Client: The target is an endonuclease from Candidatus Nealsonbacteria: MYWVYFLYSNSKRNVYVGCASDLKRRLKEHNDGLVESTKNRKPFTLIYKEKYDTLSLARRREDYIAPYA

The starting minibinder is: QEFVLEEEFIKVLEELEEEGDIEALKRILKLYIKVIVSENKIPSKKIYERIKKFLSKEEIKELVKSKEYKPIAKLLLQ

Modelled complex:
């Protein structure tokens, strides 16, 4: 089970699109500054999530959405 | 299998509107449109009102390009 999710950056006022199998843990990692690509954009608000059965499906969805973030 | 965290999303939109950061507001609405068009989802009234208030018909047209046949695209272009 995999999530495609949007995080609103309260500091930069933009959206990060990601995917993860454990969304609660991943959100905490982002907000703790443990994700290199987003550490300068914390803190985050989770504003959207979609569930997918496989990583392949979630990755395809993420690739579709990310250019518009 | 997907859903908007509606209260959080609306709060973000309201904050950006109050602060006058219309470019950030529009960027987030454009991203949301790509999502709901691909899923053929109907936005809540509060989100729909902001789409119509802050995005032009031309901007919406560009976002739904290649998906104009979908009912949600037709609704957004009304």
């Amino acid at each position: 089970m995999y999530w495609v999710y949007f995080l609103y950056s309260n500091s930069k006022r933009n959206v990060y699109v990601g995917c993860a199998s454990d969304l609660k843990r991943r959100l905490k990692e982002h907000n703790d500054g443990l994700v290199e690509s987003t550490k300068n954009r914390k803190p985050f608000t989770l504003i959207y999530k979609e569930k997918y059965d496989t990583l392949s499906l979630a990755r395809r969805r993420e690739d579709y959405i990310a250019p518009y973030a | 299998q997907e859903f908007v965290l509606e209260e959080e999303f609306i709060k973000v939109l309201e904050e950006l509107e109050e602060e006058g950061d219309i470019e950030a507001l529009k960027r987030i609405l454009k991203l949301y449109i790509k999502v709901i068009v691909s899923e053929n989802k109907i936005p809540s009234k509060k989100i729909y009102e902001r789409i119509k208030k802050f995005l032009s018909k031309e901007e919406i047209k560009e976002l739904v390009k290649s998906k104009e046949y979908k009912p949600i695209a037709k609704l957004l272009l009304q």

Consultant: All the structures, and every judgment of whether binding rises, falls or holds, are computed rather than measured.

Client: Is S to T at binder position 38 a neutral swap as far as binding goes?

Consultant: Yes, it is predicted to be neutral. In helix 2, either residue hydrogen bonds to the target's R61 and rests against Y64, so keeping the hydroxyl probably preserves the role. The starting sequence remains the template, meaning the best design so far.

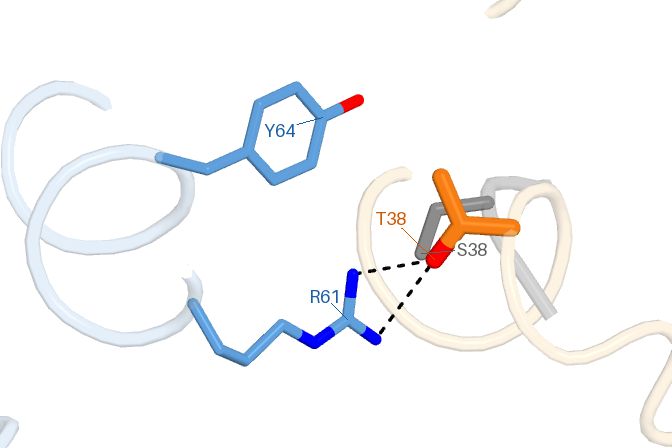
S to T at position 38 beside R61 and Y64, with the old side chain gray, the new one orange and target residues blue. Dashes in these pictures mark polar contacts in a single prediction; the text follows the consensus of the predictions, so the two can differ.

Client: Is the design with E to W at position 8 a poorer binder than the template?

Consultant: Yes, a far poorer one in the prediction. Both side chains lie against the target's T45 from helix 1, so the contacts don't explain the drop. A bulky indole may simply fit badly at this strand. The template keeps E8.

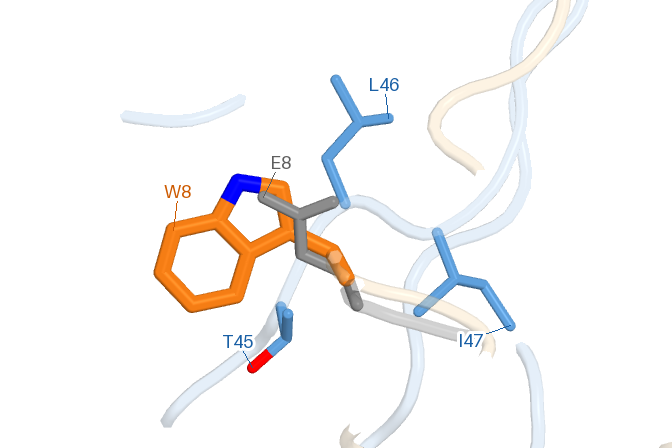
E to W at position 8, with the target's T45, L46 and I47.

Client: Verdict on E to Q at position 2, F to M at 9, L to V at 31 and K to D at 34, together?

Consultant: Predicted to be detrimental, so none is kept. Q2 makes no lasting contact, and M9 still meets the target's I47. D34 gains a salt bridge to R61 and contact with Y64, but the shorter V31 holds only F6 and Y68, giving up V15 and A69. That lost hydrophobic reach could matter, though no swap is tested alone.

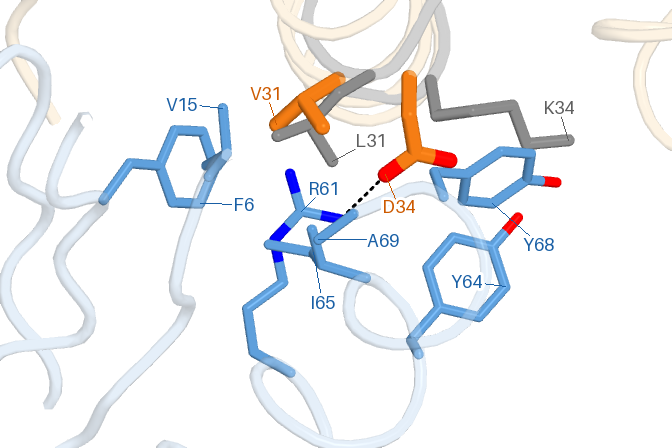
L to V at position 31 and K to D at 34, with the target's F6, V15, R61, Y64, I65, Y68 and A69.

Client: Is I to T at position 28 neutral for binding?

Consultant: No, it's predicted to be detrimental. I28, in helix 2, nestles against the target's Y8 and V15, whereas threonine only grazes Y8. The patch seems to need a larger, nonpolar side chain, and I28 stays.

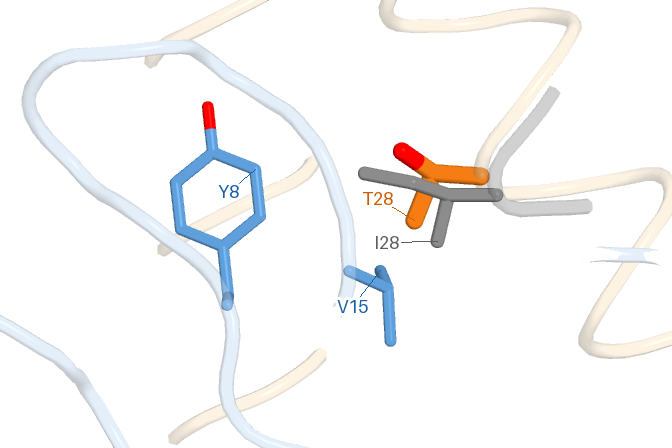
I to T at position 28, with the target's Y8 and V15.

Client: Does A to E at position 24 make a poorer binder?

Consultant: Yes, poorer as modelled. A24, in helix 2, just brushes the target's R13. Glutamate reaches N14 and hydrogen bonds to the backbone of V15, but the binder's E19 and R27 lose their bonds to R13, and I28 leaves Y8. The new contacts apparently cost more than they return, so alanine stays.

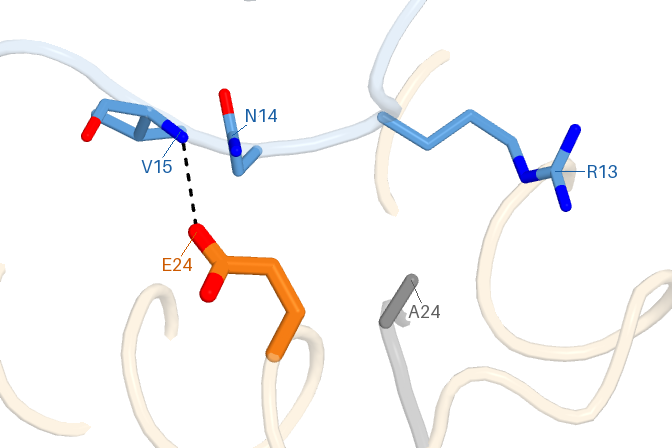
A to E at position 24, with the target's R13, N14 and V15.

Client: Your verdict on F to L at position 3, L to F at 16, E to M at 39 and K to V at 67?

Consultant: Strongly detrimental, by prediction, and the set is dropped. L3 keeps the backbone bond to the target's K49, F16 still meets Y8 and R13, and V67 has no regular partner. M39 lies against E50 and R61 but cannot form the old salt bridge. Elsewhere, the binder's D21 and R27 lose their bonds to R13, and I28 loses Y8. That disruption may contribute, but I can't assign it to one swap.

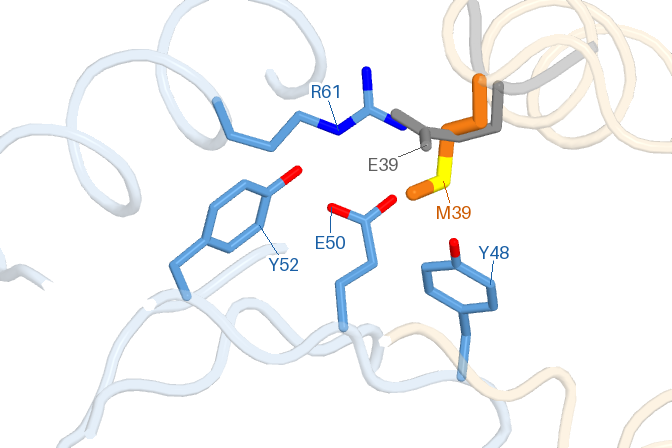
E to M at position 39, with the target's Y48, E50, Y52 and R61.

Client: Is K to V at position 34 a neutral swap?

Consultant: No, it's predicted to be beneficial. From helix 2, lysine meets the target's Y68, while valine sits against both Y64 and Y68. The binder's L63 also reaches Y68, although L16 slips off Y8. The aspartate tried here touches both tyrosines too, but a compact nonpolar group plausibly suits their rings better. V34 enters the template.

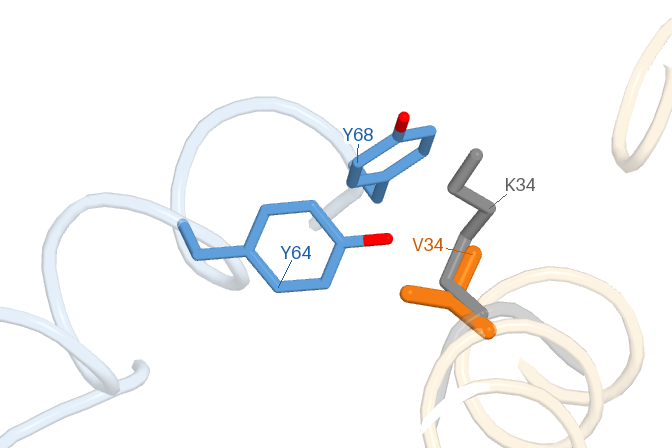
K to V at position 34, with the target's Y64 and Y68.

Client: Is the design with V to A at position 35 a poorer binder than this template?

Consultant: No, it is predicted to be a better one. Alanine keeps contact with the target's F6 and Y48, and its backbone now hydrogen bonds to R61. The binder's L5 gains Y48 and K49, and L16 regains Y8. A smaller side chain may let helix 2 settle more snugly. A35 is carried forward.

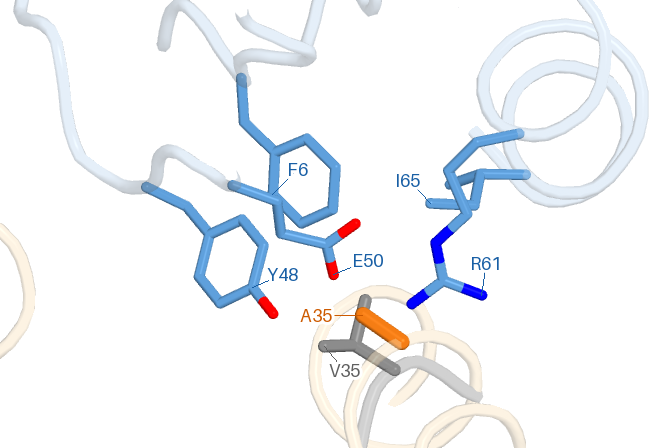
V to A at position 35, with the target's F6, Y48, E50, R61 and I65.

Client: Verdict on E to D at position 2?

Consultant: Neutral in the prediction. Glutamate in this terminal loop has no stable partner, and aspartate only skims the target's K49. The template is unchanged.

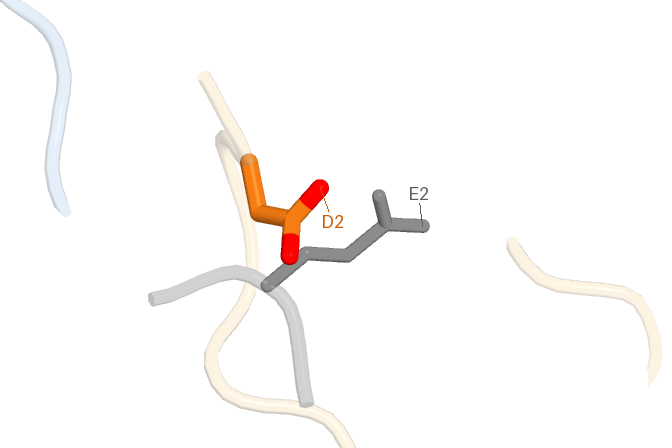
E to D at position 2, with no target residue near enough to draw.

Client: Is E to Q at position 19 neutral for binding?

Consultant: Yes, computed as neutral. This helix 1 residue trades its salt bridge with the target's R13 for a hydrogen bond, suggesting that an uncharged polar partner suffices. The template retains E19.

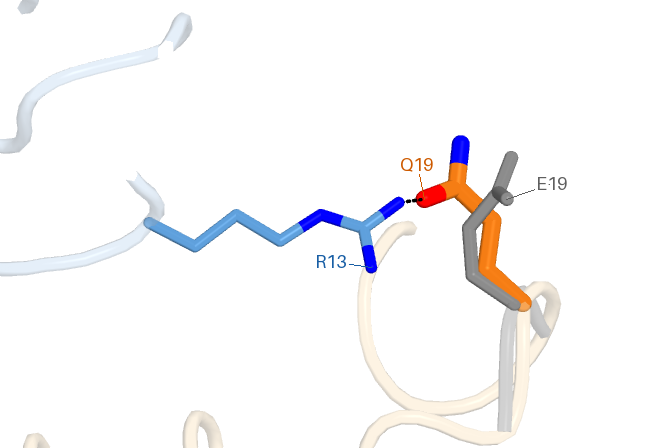
E to Q at position 19, with the target's R13.

Client: Do F to K at position 9, L to K at 31, Y to F at 32 and E to H at 39 give a poorer binder?

Consultant: Yes, the prediction is poorer, and all are discarded. K9 still touches the target's I47, and F32 adds F6 and I47 to its Y48 contact. H39 leaves R61 for E50 and Y52. K31 hydrogen bonds to the backbone of I65, A66 and Y68, but brings a charge among F6, V15 and V17. Burying that charge could be costly, though its effect isn't isolated.

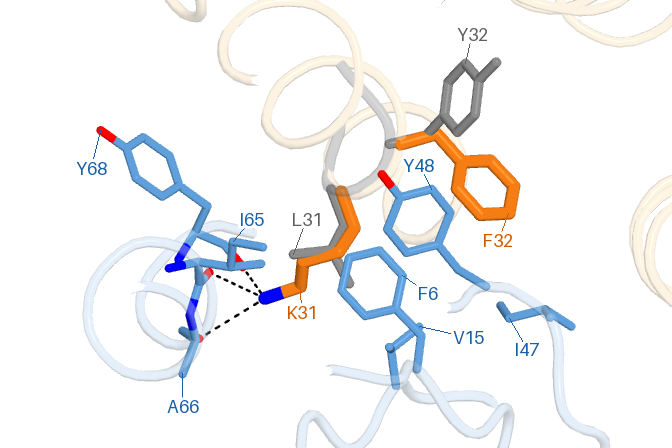
L to K at position 31 and Y to F at 32, with the target's F6, V15, I47, Y48, I65, A66 and Y68.

Client: Verdict on E to D at position 2, E to A at 8, R to K at 27 and E to I at 39?

Consultant: Predicted to be beneficial, and this becomes the template. D2 hardly touches the target, A8 draws back from T45, and K27 loses arginine's bond to the R13 backbone. I39 exchanges the R61 salt bridge for contact with E50, while the binder's L31 gains V17. Removing an acid near E50 might help, but the M39 and H39 designs also remove it and fare worse, so the credit stays with the combination.

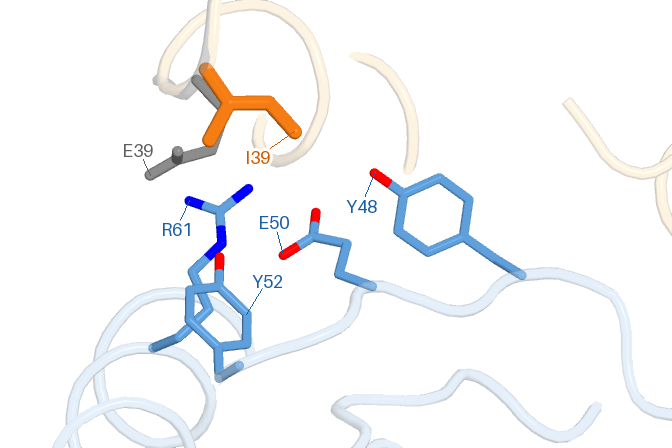
E to I at position 39, with the target's Y48, E50, Y52 and R61.

Client: Is D to Q at position 21 a neutral swap?

Consultant: Yes, neutral as modelled. This loop residue gives up its salt bridge to the target's R13 but still leans on it. The charge seems dispensable, perhaps because the binder's E19 also pairs with R13. D21 stays.

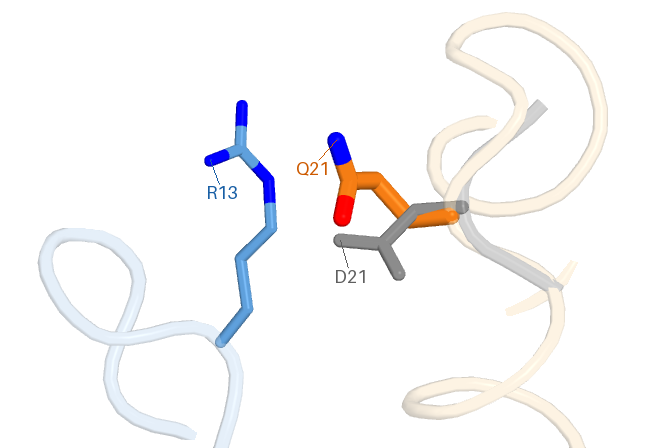
D to Q at position 21, with the target's R13.

Client: Is the design with L to T at position 5 a poorer binder?

Consultant: No, a predicted equivalent. From helix 1, threonine keeps the target's L46, I47 and K49 and loses Y48. This strand appears more tolerant of threonine than the patch under position 28. The template keeps L5.

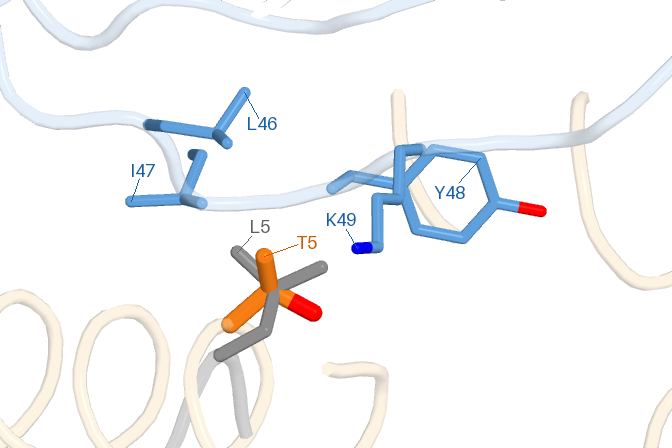
L to T at position 5, with the target's L46, I47, Y48 and K49.

Client: Verdict on K to H at position 67?

Consultant: Computed as neutral. Lysine in this loop scarcely reaches the target's Y64. Histidine hydrogen bonds to it, while the binder's I39 loses E50. With no net gain, K67 remains.

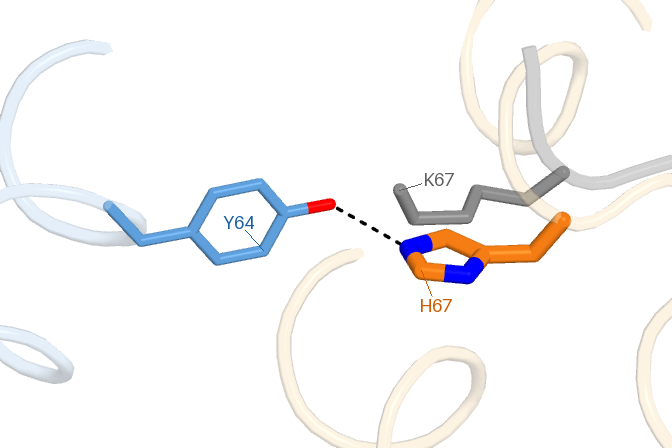
K to H at position 67, with the target's Y64.

Client: Is K to R at position 26 neutral?

Consultant: Yes, in the prediction. Neither side chain engages the target from this spot on helix 2, and the charge is conserved. The template stands.

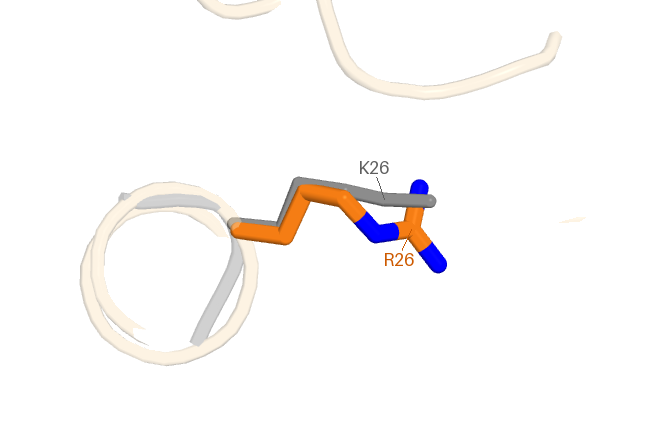
K to R at position 26, with no target residue within drawing range.

Client: Do A to L at position 24, Y to L at 32, I to F at 36 and I to V at 39 make a poorer binder?

Consultant: Yes, predicted poorer, so they are left out. L24 reaches the target's R13 and N14, and both L32 and F36 rest on Y48. However, V39 largely withdraws from E50, and the binder's A35 loses F6. Added bulk at 24 and 36 may unseat helix 2, though the swaps can't be separated.

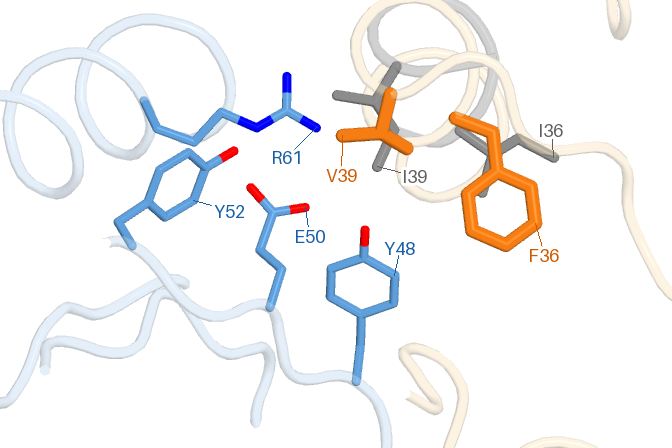
I to V at position 39 and I to F at 36, with the target's Y48, E50, Y52 and R61.

Client: Verdict on K to V at position 41?

Consultant: Neutral, by prediction. This loop lysine only grazes the target's Y48, and valine makes no lasting contact, so there is probably little to lose. K41 stays.

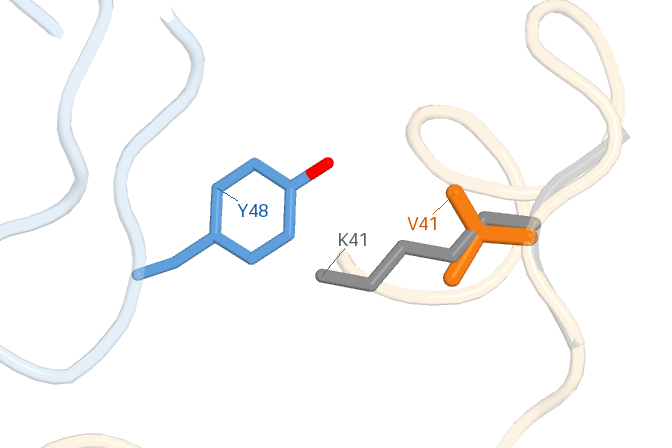
K to V at position 41, with the target's Y48.

Client: Is S to A at position 44 neutral for binding?

Consultant: Yes, that is the prediction. Neither residue has a consistent target contact from this loop, and the template keeps serine.

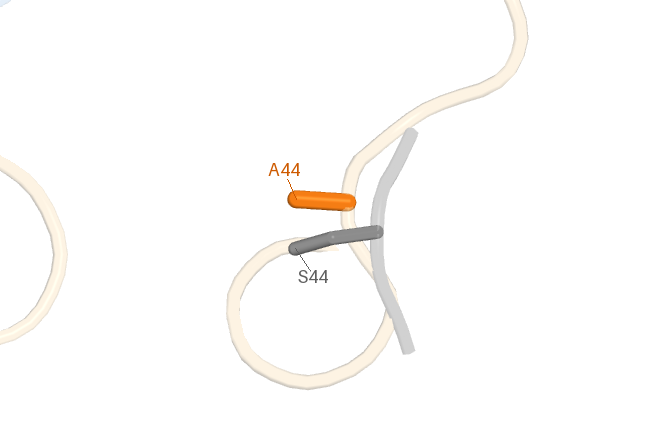
S to A at position 44, with no target residue close enough to show.

Client: Which design is best overall?

Consultant: The one carrying D2, A8, K27, V34, A35 and I39. It is predicted to bind far better than the start, with a confidently modelled interface. Its sequence is: QDFVLEEAFIKVLEELEEEGDIEALKKILKLYIVAIVSINKIPSKKIYERIKKFLSKEEIKELVKSKEYKPIAKLLLQ

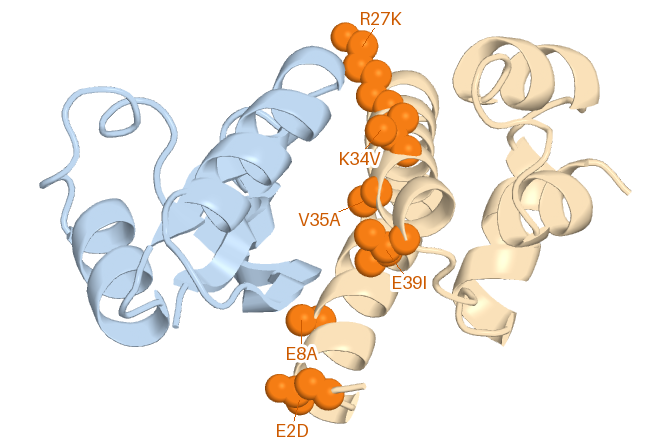
The final complex, with the target pale blue, the binder pale orange and side chains that differ from the start as orange spheres.

Client: What does this target want from a binder?

Consultant: The predictions favor a close, nonpolar fit along helix 2: isoleucine at 28 against the target's Y8 and V15, compact valine at 34 against Y64 and Y68, and small alanine at 35 by F6 and Y48. The binder's L31 spans F6, V15, V17, I65, Y68 and A69, and its replacements appear only in poorer combinations. Serine or threonine at 38 supplies a hydroxyl for R61.

On helix 1, the binder's L5, F9, V12 and L16 cover the target's strands around I47 and Y8. Positions 19 and 21 face R13, and either one tolerates glutamine. Swaps at 2, 26, 41, 44 and 67 change little alone.

The predictions argue against tryptophan at 8, threonine at 28, glutamate at 24 and, less certainly, shortening or charging position 31. They favor preserving the hydrophobic fit over adding polar bonds that disturb it.